The target was the acyl-coenzyme A thioesterase PaaI from Pseudomonas.

Target sequence: MSDLLDVSQASTMLRQMLPLYESIGLTVEHMSDVLECSVPFSRHNQNHLGTLHAGVQWSAAEMLGGLLYMTHMQTLGNCSPVVCEVSIKFLKAATSRIRARTRFDADQVQALKATLDSENKAFFDLNIELLDDADLVVSTVVAKYRYRRVNP

Starting binder: ESLIEKLLKSGIISKQFLDQFRWVAQLDYDDSDEDFESFEDYLEYRIKKFLRAVYGDDDDDDFFDFFLR

Co-folded model of the target and the binder:
Amino acid sequence: MSDLLDVSQASTMLRQMLPLYESIGLTVEHMSDVLECSVPFSRHNQNHLGTLHAGVQWSAAEMLGGLLYMTHMQTLGNCSPVVCEVSIKFLKAATSRIRARTRFDADQVQALKATLDSENKAFFDLNIELLDDADLVVSTVVAKYRYRRVNP
Amino acid sequence: ESLIEKLLKSGIISKQFLDQFRWVAQLDYDDSDEDFESFEDYLEYRIKKFLRAVYGDDDDDDFFDFFLR
């Protein structure tokens, strides 16, 4: 058995336990300095205009906050991540599979940990791009999170 | 000794996996759900289902008995 949760196992875990992510077919693509998940361009995920539903785009982007915690839980310790605000801009029609992607590097993780250790809470933004199969950015998201330290 | 304790001791799951899995399971757990007497019972059900999906067959009812000996 692996000591680390890989992206295939993370995808299976999320879809099995969380009906929203099963319904939209969410797949975890990266769990490192880059955090990425994708949703298929299925008919279920499309709006009446044949483009990817805005709510599906929102859901894929918002998941990256949870993916951040899953990826860095050993470093960050026991805390409770909560999304506070999500702002999405739709720039172009989304007509393929979409990947929601952000970068949160080791320095940012250490800064977040230091704030949690000193203040028991931290606020930060994720700047997220939604990319189509041609690597064109079709939407951008700024998601604001609060992490709060959970006492044992 | 619980199933989860046995899985940790045998190395079938790691503490990192368990921490991640527990967190995701808590997002969906309904404390009032009559199907489960506790969160630990729910967690065991979900871990079994996950491990069966990843490493076993859907119909393999004895999957864990073999590995926990």

All structures and binding outcomes here were predicted by computation, not measured.

Round 1 introduced D19L and F50S, and predicted affinity was lower. On the binder's third helix, Phe50 had packed against target Gln9, Thr12 and Met13, whereas Asp19 only grazed target Met73. The variant could not be placed reliably. Shrinking a ring to a small polar serine was the likelier cost, though it was not tested alone.

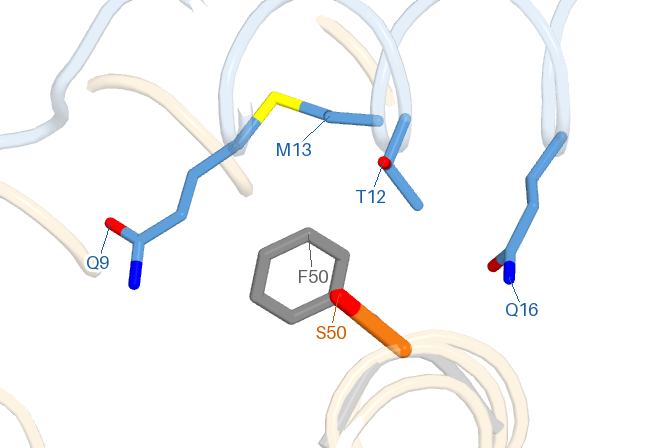
F50S laid onto the parent's pose near target Gln9, Thr12, Met13 and Gln16, with the old side chain gray, the new one orange and target residues blue. Here and below, any dashes link polar atoms that lie close in one sampled model; some don't hold up in repeat predictions, and the text doesn't count them.

For round 2's V24T, D28L, F50V and A53S variant, modelled binding deteriorated, and the pose was again uncertain. Val24, on the binder's second helix, had nestled among target Met13, Leu14, Met17, Leu18 and Met70. Threonine has a similar shape but brings a hydroxyl to that greasy patch, and the Phe50 ring was gone too.

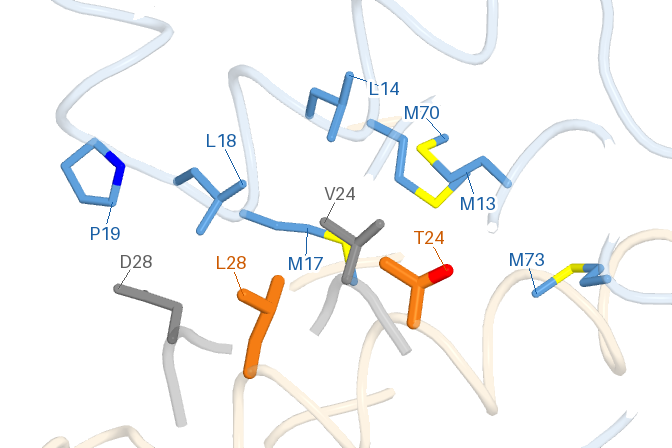
V24T and D28L near target Met13, Leu14, Met17, Leu18 and Met70.

Swapped into the parent in round 3, D28A and A53E greatly boosted predicted binding. Ala28 kept the contact with target Met17 without pressing a charge against it. Where Ala53 had merely brushed target Gln16, glutamate hydrogen-bonded to it and packed on target Thr12. Either mutation could have helped, and both were carried forward.

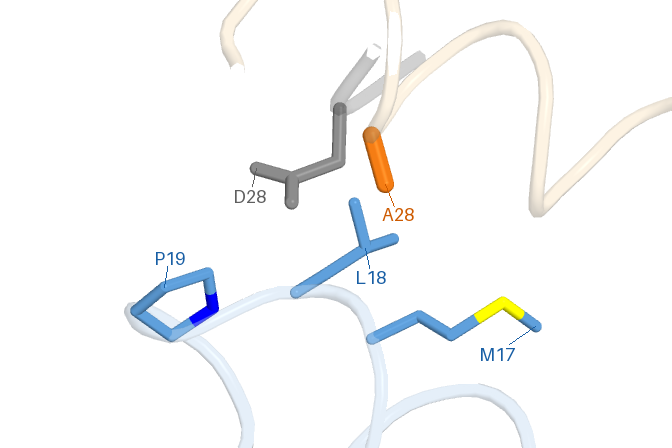
D28A beside target Met17, Leu18 and Pro19.

Once Q20H, L27S, A28Y and F50D were in the sequence in round 4, computed affinity was far lower. No dependable pose emerged. The binder's Gln20 had hydrogen-bonded to the backbone of target Met70, a geometry histidine might not reproduce. Tyrosine also added bulk beside target Met17, and aspartate put a charge in place of Phe50.

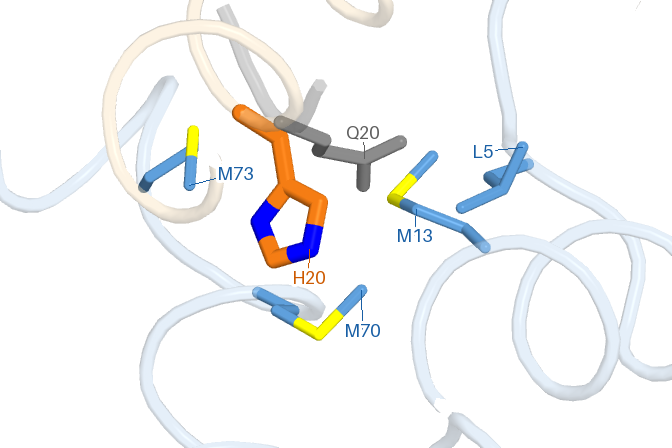
Q20H laid onto the parent's pose near target Leu5, Met13, Met70 and Met73.

With K15Y, Q16T, K49R and F50N in round 5, predicted binding deteriorated sharply. The first three positions kept their contacts. Asn50 hydrogen-bonded to the backbone of target Gln9 but gave up the ring's packing, and the binder's Glu53 lost its bond to target Gln16. The new polar contact was apparently poor compensation.

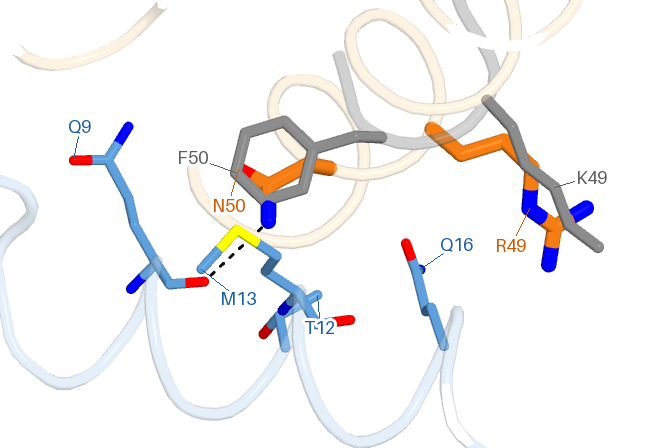
F50N and K49R near target Gln9, Thr12, Met13 and Gln16.

In round 6, I12L, Q16S, F50R and E53I severely impaired modelled binding and left the pose unresolved. Arginine is large, but its charged tip probably suited the site by target Met13 less than phenylalanine did. Isoleucine could not make Glu53's hydrogen bond to target Gln16.

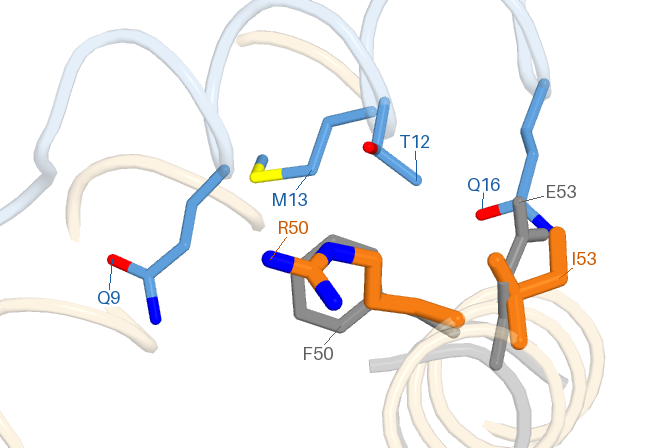
F50R and E53I near target Gln9, Thr12, Met13 and Gln16.

After G11S, F21M, A25R and K49R in round 7, expected affinity was much lower. The binder's Met21 touched target Met13 and Met17 as Phe21 had, Arg25 barely reached Met17, and Arg49 gained a backbone hydrogen bond with target Gln16. Binder Ala28 lost its packing on Met17, but the contacts did not explain so large a drop.

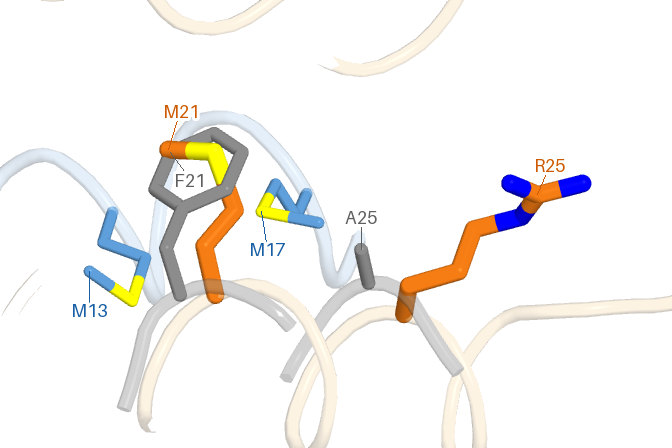
F21M and A25R beside target Met13 and Met17.

For round 8's E37D, R46Q, E53T and V54I variant, predicted binding improved. On the binder's third helix, Arg46 had hydrogen-bonded to the backbone of target Gln16. Gln46 engaged that residue through both backbone and side-chain hydrogen bonds while still packing on target Met17. Thr53 gave up its own bond to Gln16 but stayed on target Thr12, where the longer Ile54 now packed too. Asp37 sat in a loop off the interface. All four were carried forward, their shares of the gain unknown.

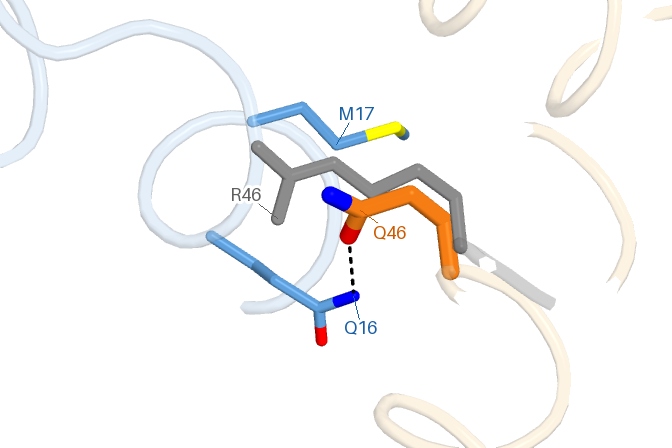
R46Q beside target Gln16 and Met17.

Swapped into the new parent in round 9, W23M, V24M, K49H and I54Q badly impaired computed binding. The binder's Trp23 had spanned target Gly66, Tyr69, Met70, Met73 and Pro81; methionine reached only Tyr69, Met73 and Asn78. The binder's Met24 lost target Leu14, Met17 and Leu18. Flexible chains seemed to fill these sites less well than a broad ring and a compact branch, and Gln54's new hydrogen bond to target Thr12 did not offset that.

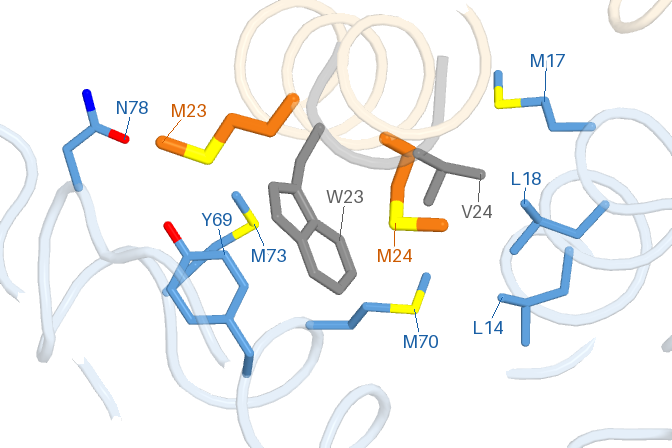
V24M and W23M near target Leu14, Met17, Leu18, Tyr69, Met70 and Met73.

Once round 10 added Q16N, D19N, S38T and K49D, predicted affinity was lower. The binder's Asn16 picked up target Asp3, and Asp49 hydrogen-bonded to target Gln16. Asn19, however, lost the hydrogen bond that Asp19 had made to target Gln74 since round 3. With gains and losses mixed, the cause was unclear.

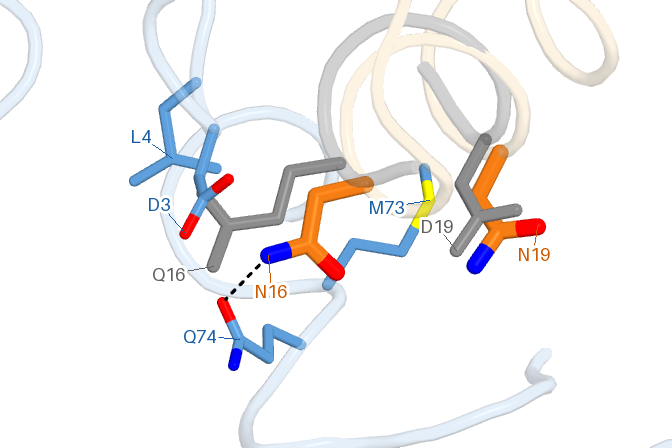
Q16N and D19N near target Asp3, Leu4, Met73 and Gln74.

With Q16T and Q20D in round 11, modelled binding persisted about unchanged. The binder's Thr16 traded packing on target Gln74 for a hydrogen bond to the backbone of target Asp3. Asp20 still packed on target Leu5 but, lacking an amide donor, lost the bond to target Met70's backbone. The effects may have cancelled, and the parent stayed.

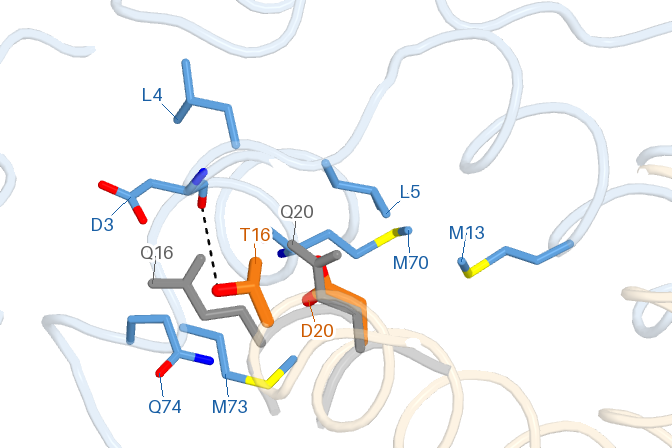
Q20D and Q16T near target Asp3, Leu5, Met70 and Gln74.

In round 12, Q16N, F17V, L27I and D30N boosted predicted binding. The binder's Phe17 had packed on target Met13, whereas the smaller valine met target Met1, Leu4 and Leu5. Asn16 hydrogen-bonded to target Asp3 and packed on Leu4, while binder Ser14 and Gln20 bonded to the backbones of Asp3 and Leu5, respectively. Asn16 had not made that hydrogen bond in round 10, so valine may have made room for the target's N-terminal loop. Ile27 and Asn30 had little or no target contact. All four were kept.

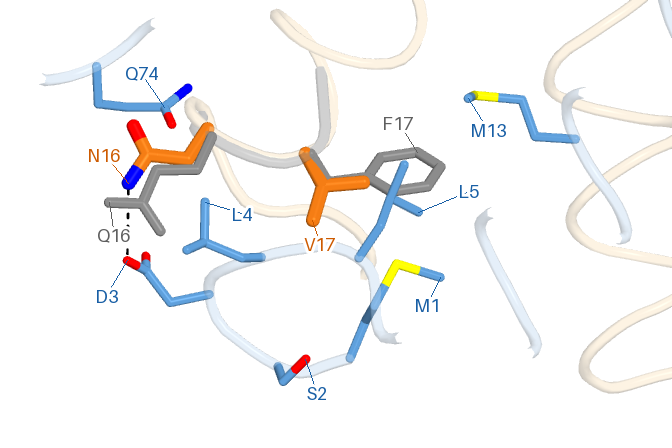
Q16N and F17V near target Met1, Asp3, Leu4, Leu5, Met13 and Gln74.

After S14D, D19Y, L51A and Y55A in round 13, computed affinity was far lower. In the binder's loop, Asp14 replaced serine's hydrogen bond with a like charge beside target Asp3, and binder Asn16 lost Asp3 and Leu4. Ala55 could not reach target Met1, which Tyr55 had both packed on and hydrogen-bonded. The hold on the N-terminal loop had seemingly loosened from two sides.

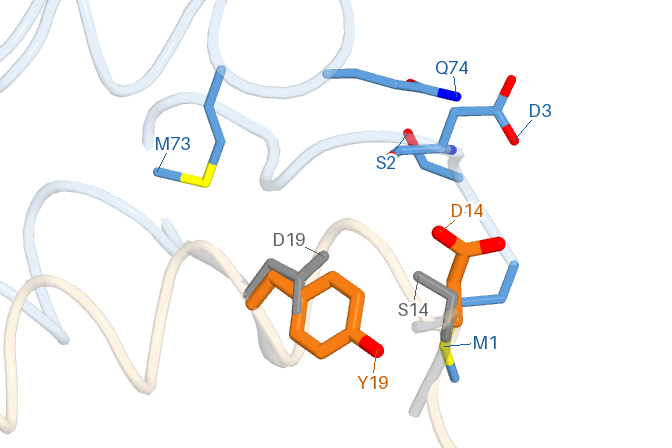
S14D and D19Y near target Met1, Asp3, Met73 and Gln74.

For round 14's K48A and F66N variant, predicted binding stayed about the same. These positions, on the binder's third and fourth helices, made no steady target contact before or after, which probably explained their tolerance. The parent was retained.

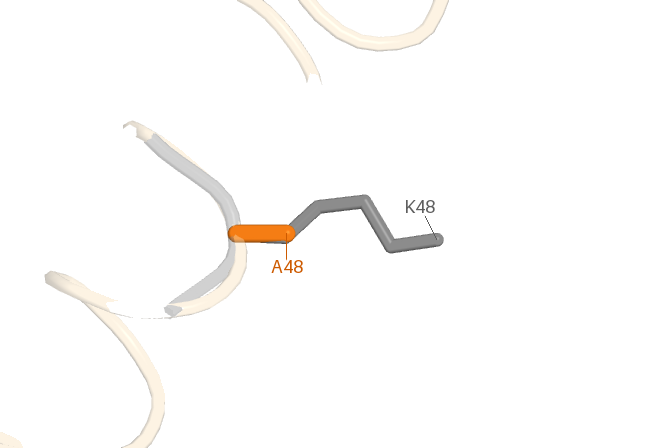
K48A, with no target residue close enough to be drawn.

Swapped into the parent in round 15, A25L, A28L, K49R and Y55F strongly impaired expected binding. Both leucines packed on target Met17, and the binder's Leu28 reached target Leu18, but Val24 lost target Leu14 and Leu18. The extra bulk may have pushed it off its patch. Phe55 also lacked the hydroxyl that had bonded to target Met1's backbone.

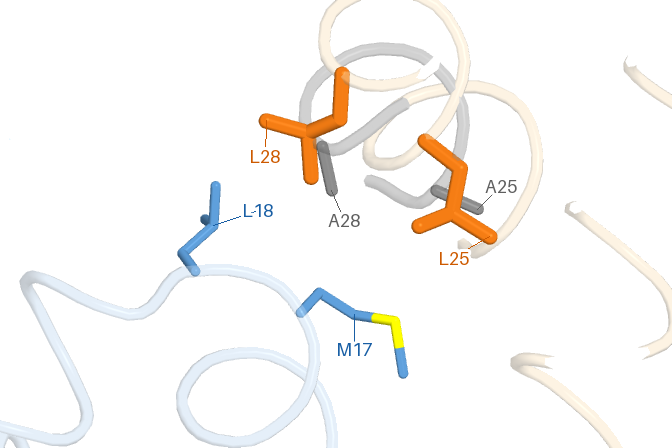
A28L and A25L beside target Met17 and Leu18.

Once I13Q, V17P, V24I and K49L were in the sequence in round 16, predicted affinity was much lower. The variant had no trustworthy pose. Proline, lacking a backbone NH, may have disturbed the binder's second helix where Val17 met the target's N-terminal loop, and isoleucine may have overfilled Val24's site.

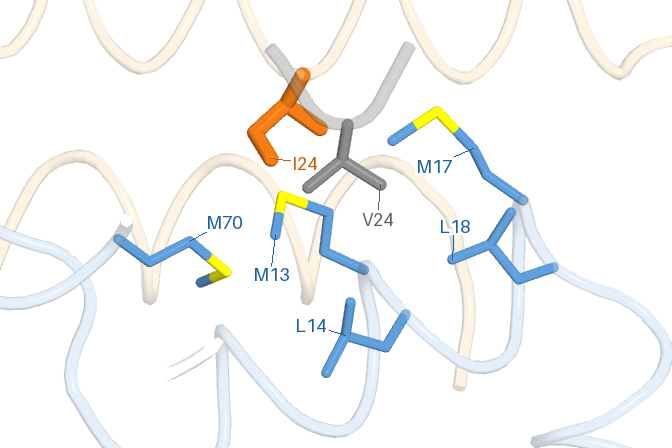
V24I laid onto the parent's pose among target Met13, Leu14, Met17, Leu18 and Met70.

With N16S, F21I, A25F and F50N in round 17, modelled binding deteriorated. The binder's Ser16 lost target Asp3 and Leu4, and Ile21 lost target Met17. Asn50 touched only Met17, abandoning target Leu5, Gln9, Thr12 and Met13. Phe25 packed on both methionines, but a ring there evidently did not make up for the losses.

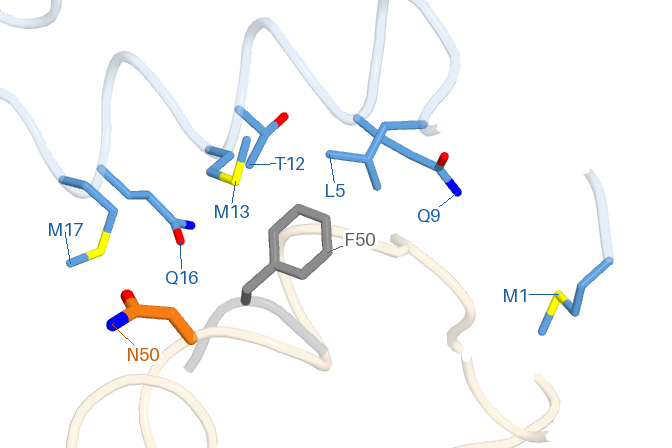
F50N near target Leu5, Gln9, Thr12, Met13, Gln16 and Met17.

In round 18, Y42E and Y55F impaired predicted binding. Phe55 still packed on target Met1 but again lost the backbone hydrogen bond. The binder's Tyr42 had only skimmed target Met17, yet in this variant binder Ala25 and Ala28 also slipped off it. Either mutation could have been responsible.

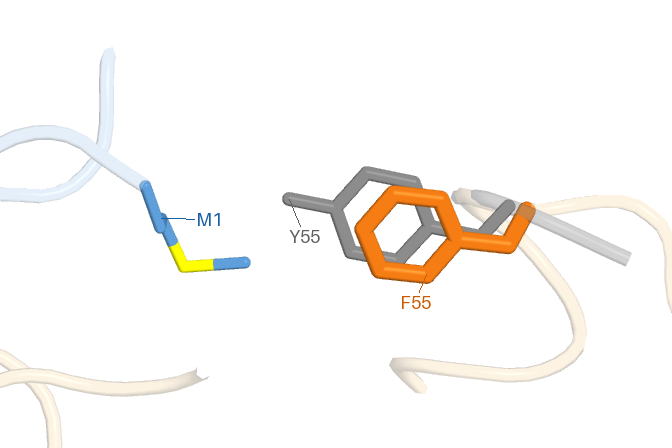
Y55F beside target Met1.

The best design was therefore the one from round 12, combining the mutations kept in rounds 3, 8 and 12. It was predicted to bind far better than the start, with a confidently modelled interface.

Final binder: ESLIEKLLKSGIISKNVLDQFRWVAQIAYNDSDEDFDSFEDYLEYQIKKFLRTIYGDDDDDDFFDFFLR

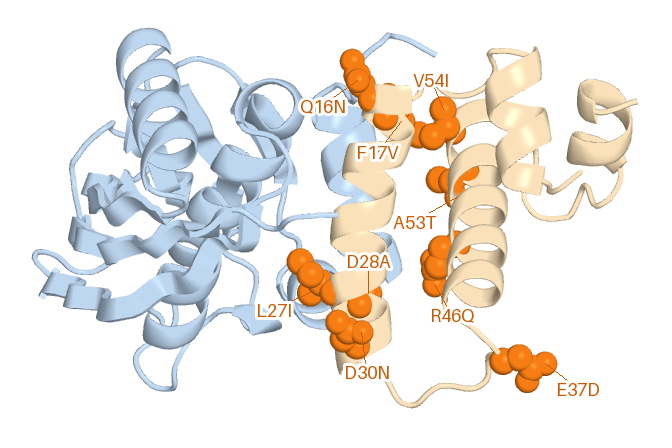
The final complex, with the target pale blue, the binder pale orange and side chains that differ from the start as orange spheres.

Because mutations came in groups, the preferences at single positions remained inferences. The predictions favored a hydrophobic core on the binder: Phe21 on target Met13 and Met17, the broad Trp23 across target Tyr69, Met70 and Met73, the compact Val24 by target Leu14 and Leu18, and Phe50 over target Leu5, Gln9, Thr12 and Met13. Small alanines at binder positions 25 and 28 suited target Met17.

Around that core, they favored neutral hydrogen-bonding side chains: binder Ser14 and Asn16 for target Asp3, Gln20 for the backbones of target Leu5 and Met70, Gln46 for target Gln16, and Tyr55 for target Met1. Modest side chains completed the packing, with binder Val17 on the target's N-terminal loop and Thr53 and Ile54 on target Thr12. They disfavored replacing Phe50 or Val24, adding bulk at positions 25 and 28, removing Tyr55's hydroxyl, and placing a negative charge at position 14 beside target Asp3.